The target is a DUF664 domain-containing protein from Halobacillus.

Target sequence: MALIFYEVESEKAFTSKIGELVWMMNHVRSVTVEEVRYLTVEALDQREDGGNSIGALLLHTAAIEYVHQVISFEHRDLNEKEAEQWGAALTLGEDAAEAIHSRPASFYIKQLEDVRSGTLERLKEKGDEWLFEQRTWPNGLVHNPYYLWFHVMEDEINHRGQIRALVRKSKSMN

Starting minibinder sequence: MSEAERFFSDGGNTLYFLIMLASFPDLEYGLDDRDKQKLIDLYRKNPPKTPEEVFDLVDDFVDKFLEEVRR

The predicted pose of the binder on its target:
Amino acid sequence: MALIFYEVESEKAFTSKIGELVWMMNHVRSVTVEEVRYLTVEALDQREDGGNSIGALLLHTAAIEYVHQVISFEHRDLNEKEAEQWGAALTLGEDAAEAIHSRPASFYIKQLEDVRSGTLERLKEKGDEWLFEQRTWPNGLVHNPYYLWFHVMEDEINHRGQIRALVRKSKSMN
Amino acid sequence: MSEAERFFSDGGNTLYFLIMLASFPDLEYGLDDRDKQKLIDLYRKNPPKTPEEVFDLVDDFVDKFLEEVRR
């Protein structure tokens, strides 16, 4: 019998609101990983009509989370090395098609896990008040780290819908 | 310091800032993969040099997109 938990709770290593955020981020991630865990390299590489492959979308998810670490914790843009590593995943499209292929599911899952580990290490250093620190984008729009980390989760959920469509197509072709 | 400690600087790697910013209108208005690629193509044709110019590019793109969708 599989147990499914739909009760948000604060993860123990974190302050109250951060721990609830972490619970939600981890729940979203667990659903993503289960969707892709057993996919073949062929299924992960499949693209439709110039769209993005499942593999590209998974690495994009990791890259977006990484960028939000840099922005939210370090208040900076990517450096040259980081741009080299994550650029294709961030841009998607033909850049991703050229750079991101021929990898097993374990590769993408490890990328997601490694980035998440860095996120969690940094969040453990913060209290709930950090989530509400007022920040201003160059155009004057106000935001905070709480919105940024909600957005990372929102982006993953959105792309998971694309992944699910590709998974269904892959299975119908078998 | 290192390039790693630069903040939204002029002539920096504004493409990745653009990608991050583009995810908001994607979620808000439903930009498909082709729409996002058009935005990246516009960036590459005339790269913004400052974060403010990146915001302007995204705002102009979204305004045009909404005009076309709402026709």

All structures and outcomes here come from computation, not from an assay.

The first step puts tyrosine in place of the binder's Phe8 and threonine in place of Leu27. In this variant, predicted binding is stronger than in the starting design. Phe8, in a loop, has no steady partner, whereas tyrosine rests against target Pro138. In helix 1, threonine keeps leucine's contacts with target Glu154 and Asn158, adds His151, and hydrogen-bonds to Glu154, which a leucine side chain cannot do. Either swap may be responsible. The variant becomes the reference, the design on which steps are built and judged until a better one replaces it.

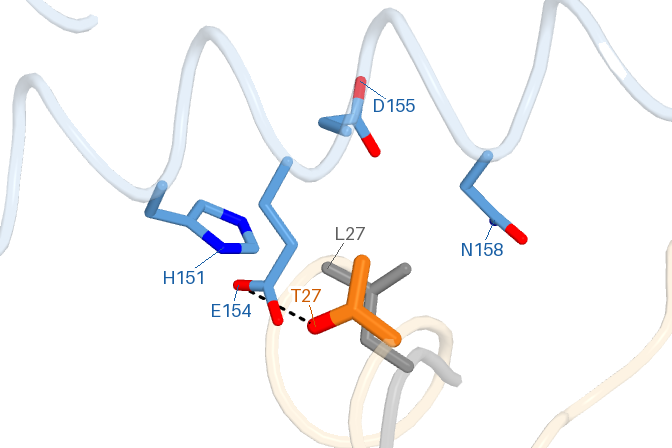
Threonine (orange) in place of Leu27 (gray), with target His151, Glu154, Asp155 and Asn158 in blue. These views use one predicted model apiece and draw its polar contacts as dashes; the text goes by what most predictions agree on, which may be fewer bonds.

Step 2, lysine in place of Phe24 and asparagine in place of Gln37, gives a predicted loss of affinity. The helix 1 phenylalanine lies against target Trp137, Tyr147 and His151; lysine keeps only Trp137, and the binder shifts. Position 37 in helix 2 only grazes the target either way, so the likelier cause is a charge among aromatic rings.

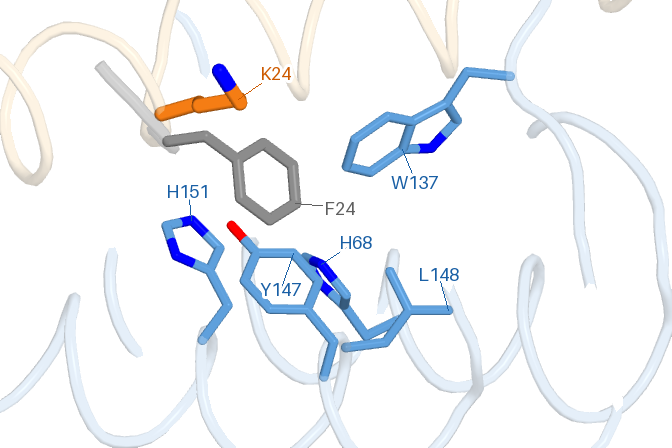
Lysine in place of Phe24, with target Trp137, Tyr147 and His151.

Bearing lysine in place of Phe7, the binder of step 3 is predicted to bind far less strongly. The loop phenylalanine touches target Ile71, His75, Arg76 and Asp77, and its backbone hydrogen-bonds to that of His75. The variant cannot be placed reliably, so lost packing and repulsion from Arg76 are only possible explanations.

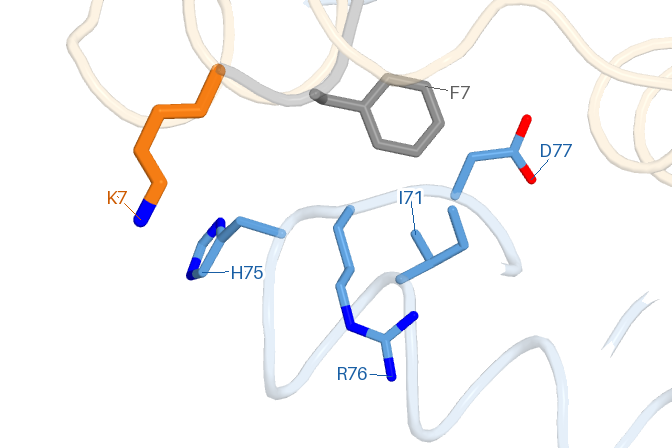
Lysine in place of Phe7, with target Ile71, His75, Arg76 and Asp77.

Step 4 combines asparagine in place of Tyr8, alanine in place of Ile19 and tyrosine in place of Asp33: likely a poorer binder than the reference. Position 8 lets go of target Pro138, and position 19, in helix 1, of Leu90 and Thr91. In helix 2, Tyr33 trades hydrogen bonds with target Asn52 and Gln162 for one to the Asp49 backbone, and lies on Gly50 and Gly51. The binder also moves, and no single swap can be blamed.

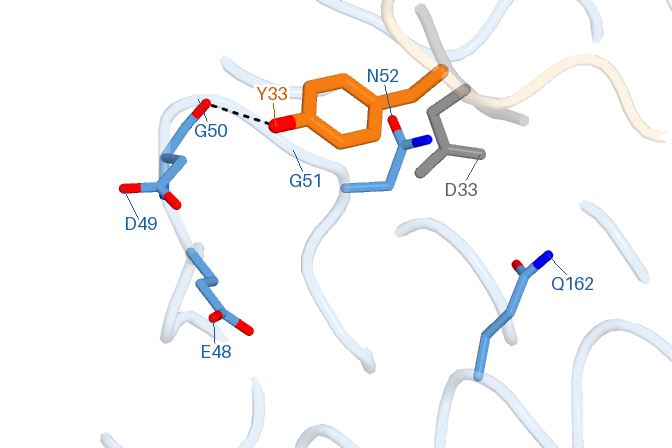
Tyrosine in place of Asp33, with target Asp49, Gly50, Gly51, Asn52 and Gln162.

In step 5, glutamate in place of Asp33 and tyrosine in place of Phe55 are estimated to diminish binding. The longer acid still bonds to target Asn52 but misses Gln162. In helix 3, Phe55 covers target Trp137, Pro138 and Asn139, while tyrosine retains only Asn139. Both sites may be sensitive to small changes of shape.

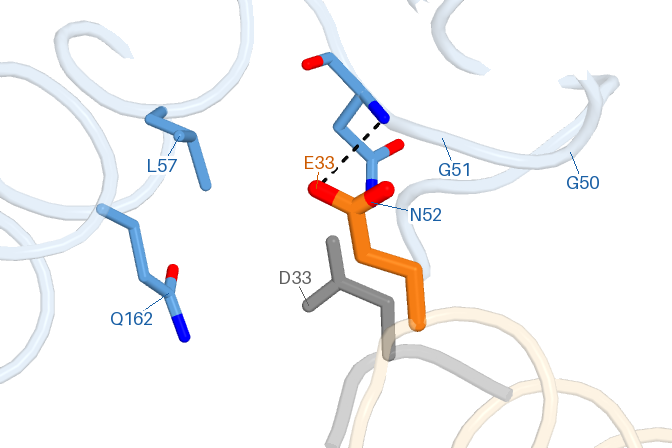
Glutamate in place of Asp33, with target Gly51, Asn52 and Gln162.

In the step 6 variant, with alanine in place of Ile40, predicted binding is far weaker than in the reference. The isoleucine, in helix 2, leans on target Thr91, and without it no dependable bound arrangement emerges. That contact alone hardly explains so large an effect; the branched side chain may also support the binder's own helices.

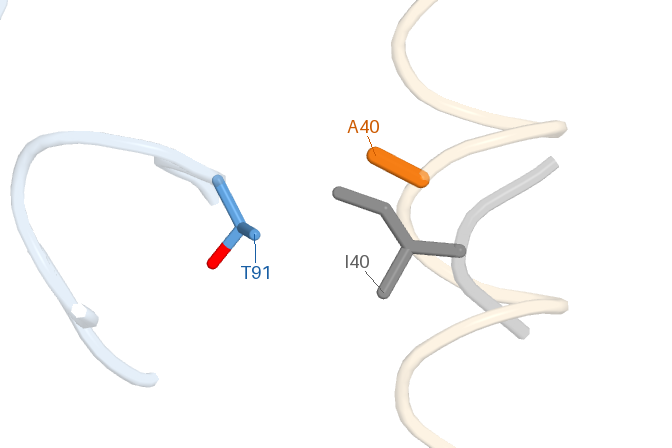
Alanine in place of Ile40, with target Thr91.

Step 7, asparagine in place of Asp26, brings a predicted drop in affinity. This helix 1 aspartate hydrogen-bonds to target Asn158 and sits near the like charge of Asp155. Asparagine keeps the bond and removes the apparent repulsion, so the contacts do not explain the result.

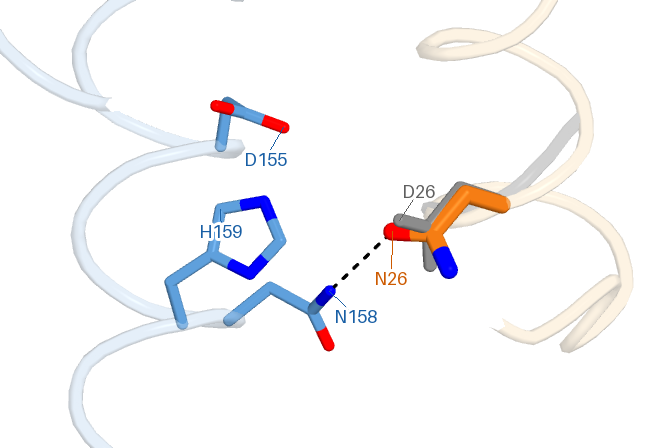
Asparagine in place of Asp26, with target Asp155, Asn158 and His159.

Carrying tryptophan in place of Tyr8, glutamate in place of Ile19 and alanine in place of Glu52, the binder of step 8 is expected to bind far less strongly. In the reference, Tyr8 meets target Pro138, which Glu52 of helix 3 only brushes, and Ile19 meets Leu90 and Thr91. A charge against leucine is plausibly costly, but the variant's placement is uncertain and the swaps cannot be separated.

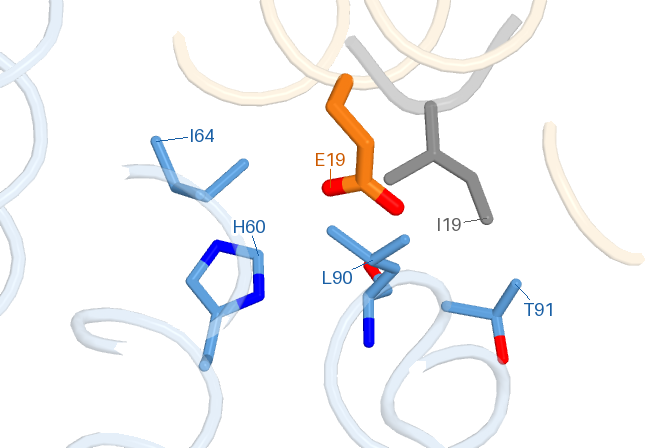
Glutamate in place of Ile19, with target Ile64, Leu90 and Thr91.

Step 9 pairs lysine in place of Phe24 with asparagine in place of Arg44: probably a poorer binder than the reference. Lysine scarcely reaches the target rings that phenylalanine lies against, and the short, neutral asparagine in helix 2 loses arginine's salt bridge to target Asp95. As the binder shifts, its Ile19 also leaves target Leu90 and Thr91.

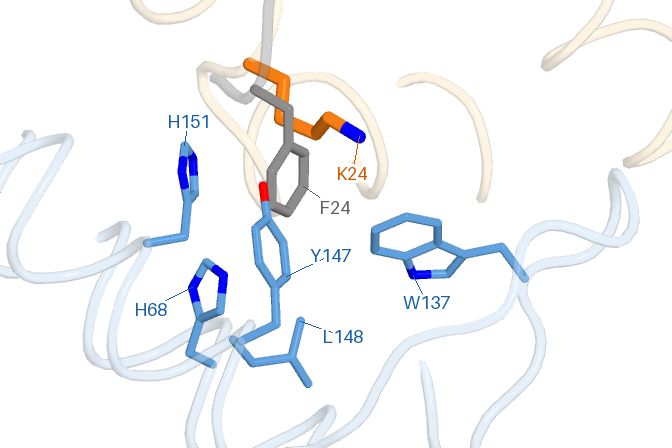
Lysine in place of Phe24, with target His68, Trp137, Tyr147 and His151.

In step 10, phenylalanine in place of Ile19 and serine in place of Met20 are computed to weaken binding. Methionine reaches from helix 1 to target Val67, His68 and Ile71, whereas the small serine holds none of them. The binder repositions, with Phe19 on target Ile71 instead of Leu90 and Thr91, apparently too little to replace the lost nonpolar contact.

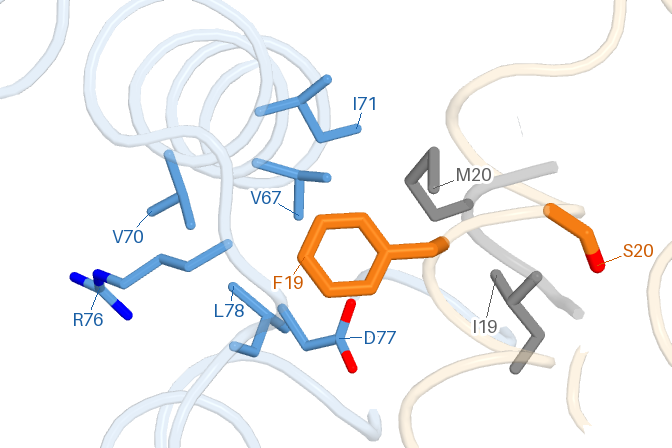
Phenylalanine in place of Ile19 and serine in place of Met20, with the old binder laid onto the new pose and target Val67, Ile71 and Leu78 drawn.

In the step 11 variant, with aspartate in place of Glu3 and methionine in place of Phe55, modelled binding is weaker than in the reference. Loop position 3 has no lasting contact in either form. Methionine keeps target Asn139 but loses Trp137 and Pro138, as tyrosine does, and the binder shifts. This suggests that a plain phenyl ring suits that surface.

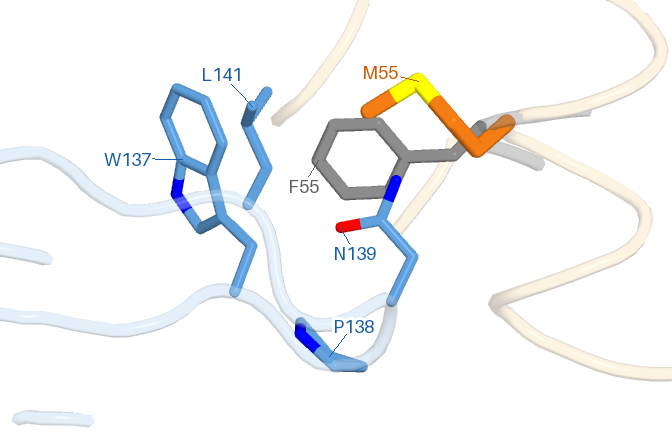
Methionine in place of Phe55, with target Trp137, Pro138 and Asn139.

Step 12, glutamine in place of Asn13, leads to a predicted affinity loss. The loop asparagine skims target Asp77, and glutamine adds only glancing approaches to Leu78 and Ala83. Binder Phe7 loses its packing against target His75, so the effect may be indirect.

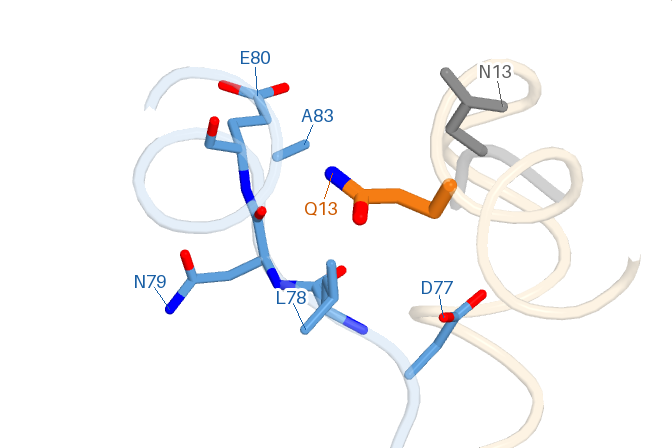
Glutamine in place of Asn13, with target Asp77, Leu78 and Ala83.

With threonine in place of Phe7, glycine in place of Tyr16 and glutamine in place of Glu52, the binder of step 13 is predicted to bind more strongly than the reference from step 1. Thr7 keeps just a faint touch on target His75. In helix 1, Gly16 gives up tyrosine's contacts with target Leu78, Ala83, Gly87 and Leu90, but its backbone hydrogen-bonds to Asp77. Gln52 settles onto target Pro138.

The binder shifts, and its Tyr8 gains target Ile71 and His75 and a hydrogen bond to Arg135, while its Asp26 parts from target Asp155 and Asn158. Removing two large rings may permit a better overall fit, though no swap is tested alone. All three enter the reference.

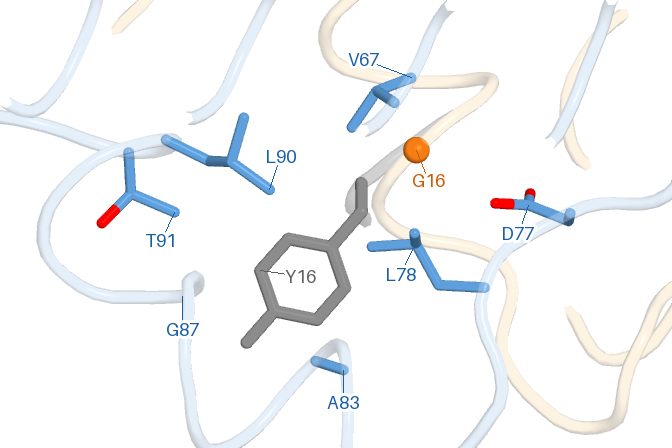
Glycine in place of Tyr16, with target Asp77, Leu78, Ala83, Gly87 and Leu90.

Step 14 puts isoleucine in place of Phe24: likely a better binder than the reference. In the shifted arrangement, phenylalanine touches only target Tyr147 and His151, while isoleucine also reaches Trp137. Unlike lysine, it keeps the site nonpolar, and its branched shape seems to fit. Binder Phe17 gains target Pro138, although Tyr8 loses some contacts, including its bond to target Arg135. The swap is kept.

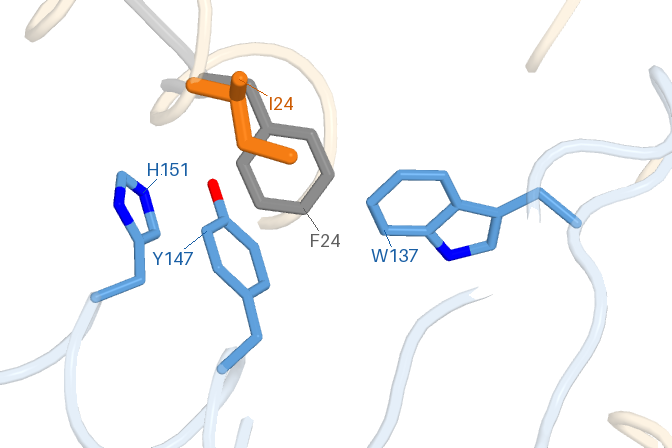
Isoleucine in place of Phe24, with target Trp137, Tyr147 and His151.

In step 15, glutamine in place of Met20 and alanine in place of Pro51 are estimated to diminish binding greatly. Methionine now lies against target His68, Ile71 and Trp137; glutamine packs against the first two and hydrogen-bonds to His68 and Trp137. Position 51, in helix 3, only grazes target Pro138 either way, and binder Leu15 loses target Thr91. These modest changes do not explain so large a decline.

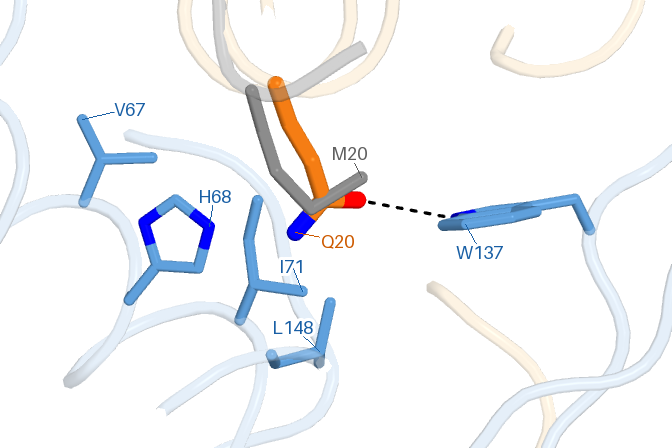
Glutamine in place of Met20, with target His68, Ile71 and Trp137.

In the step 16 variant, with glutamine in place of Met20 and alanine in place of Pro25, predicted binding is stronger than in the reference. Glutamine preserves methionine's packing against target His68, Ile71 and Trp137 and adds hydrogen bonds to both ring-bearing residues. Binder Tyr8 picks up target His75, Arg135 and His143, while Phe17 leaves target Trp137 and Pro138. Position 25 makes no steady contact before or after, but alanine may relieve a proline's strain on helix 1. Because Gln20 appears in step 15 too, the opposite outcomes presumably turn on which proline is replaced. Both swaps are kept.

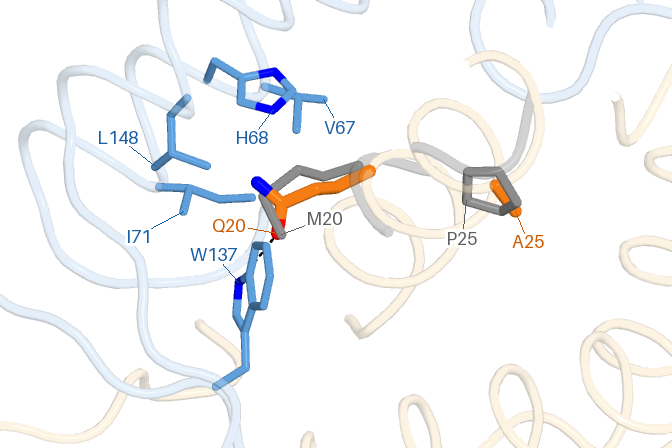
Glutamine in place of Met20 and alanine in place of Pro25, with target His68, Ile71 and Trp137.

This last variant is the best overall, predicted to bind far better than the start and with a confidently modelled interface. It carries Thr7, Tyr8, Gly16, Gln20, Ile24, Ala25, Thr27 and Gln52.

Final sequence: MSEAERTYSDGGNTLGFLIQLASIADTEYGLDDRDKQKLIDLYRKNPPKTPQEVFDLVDDFVDKFLEEVRR

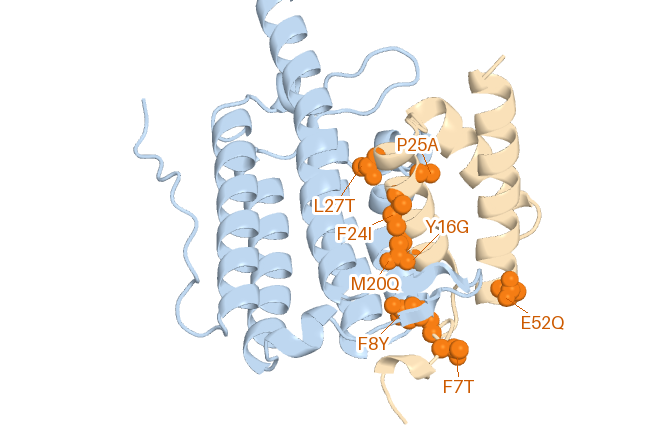
The final complex, with the target pale blue, the binder pale orange and side chains that differ from the start as orange spheres.

Against this target, the predictions favor a first helix that combines packing with hydrogen bonds: a nonpolar residue, best isoleucine, at 24 against target Trp137, Tyr147 and His151; threonine at 27 toward Glu154; and glutamine at 20, together with alanine at 25, toward His68 and Trp137. They favor tyrosine at loop position 8 against target Ile71 and His75, and glycine at 16 beside Asp77 when accompanied by binder Thr7 and Gln52.

They also favor keeping the binder's hydrophobic Ile19 and Ile40 at target Leu90 and Thr91, and its Phe55 over Trp137 and Pro138. Among its polar residues, Asn13 is worth retaining, as are Asp26, Asp33 and Arg44, which meet target Asn158, Asn52 and Asp95 respectively. They disfavor alanine at 40, lysine at 7 or 24, glutamate at 19 and alanine in place of Pro51, although the last three warnings, like many of these preferences, rest on swaps made in combination.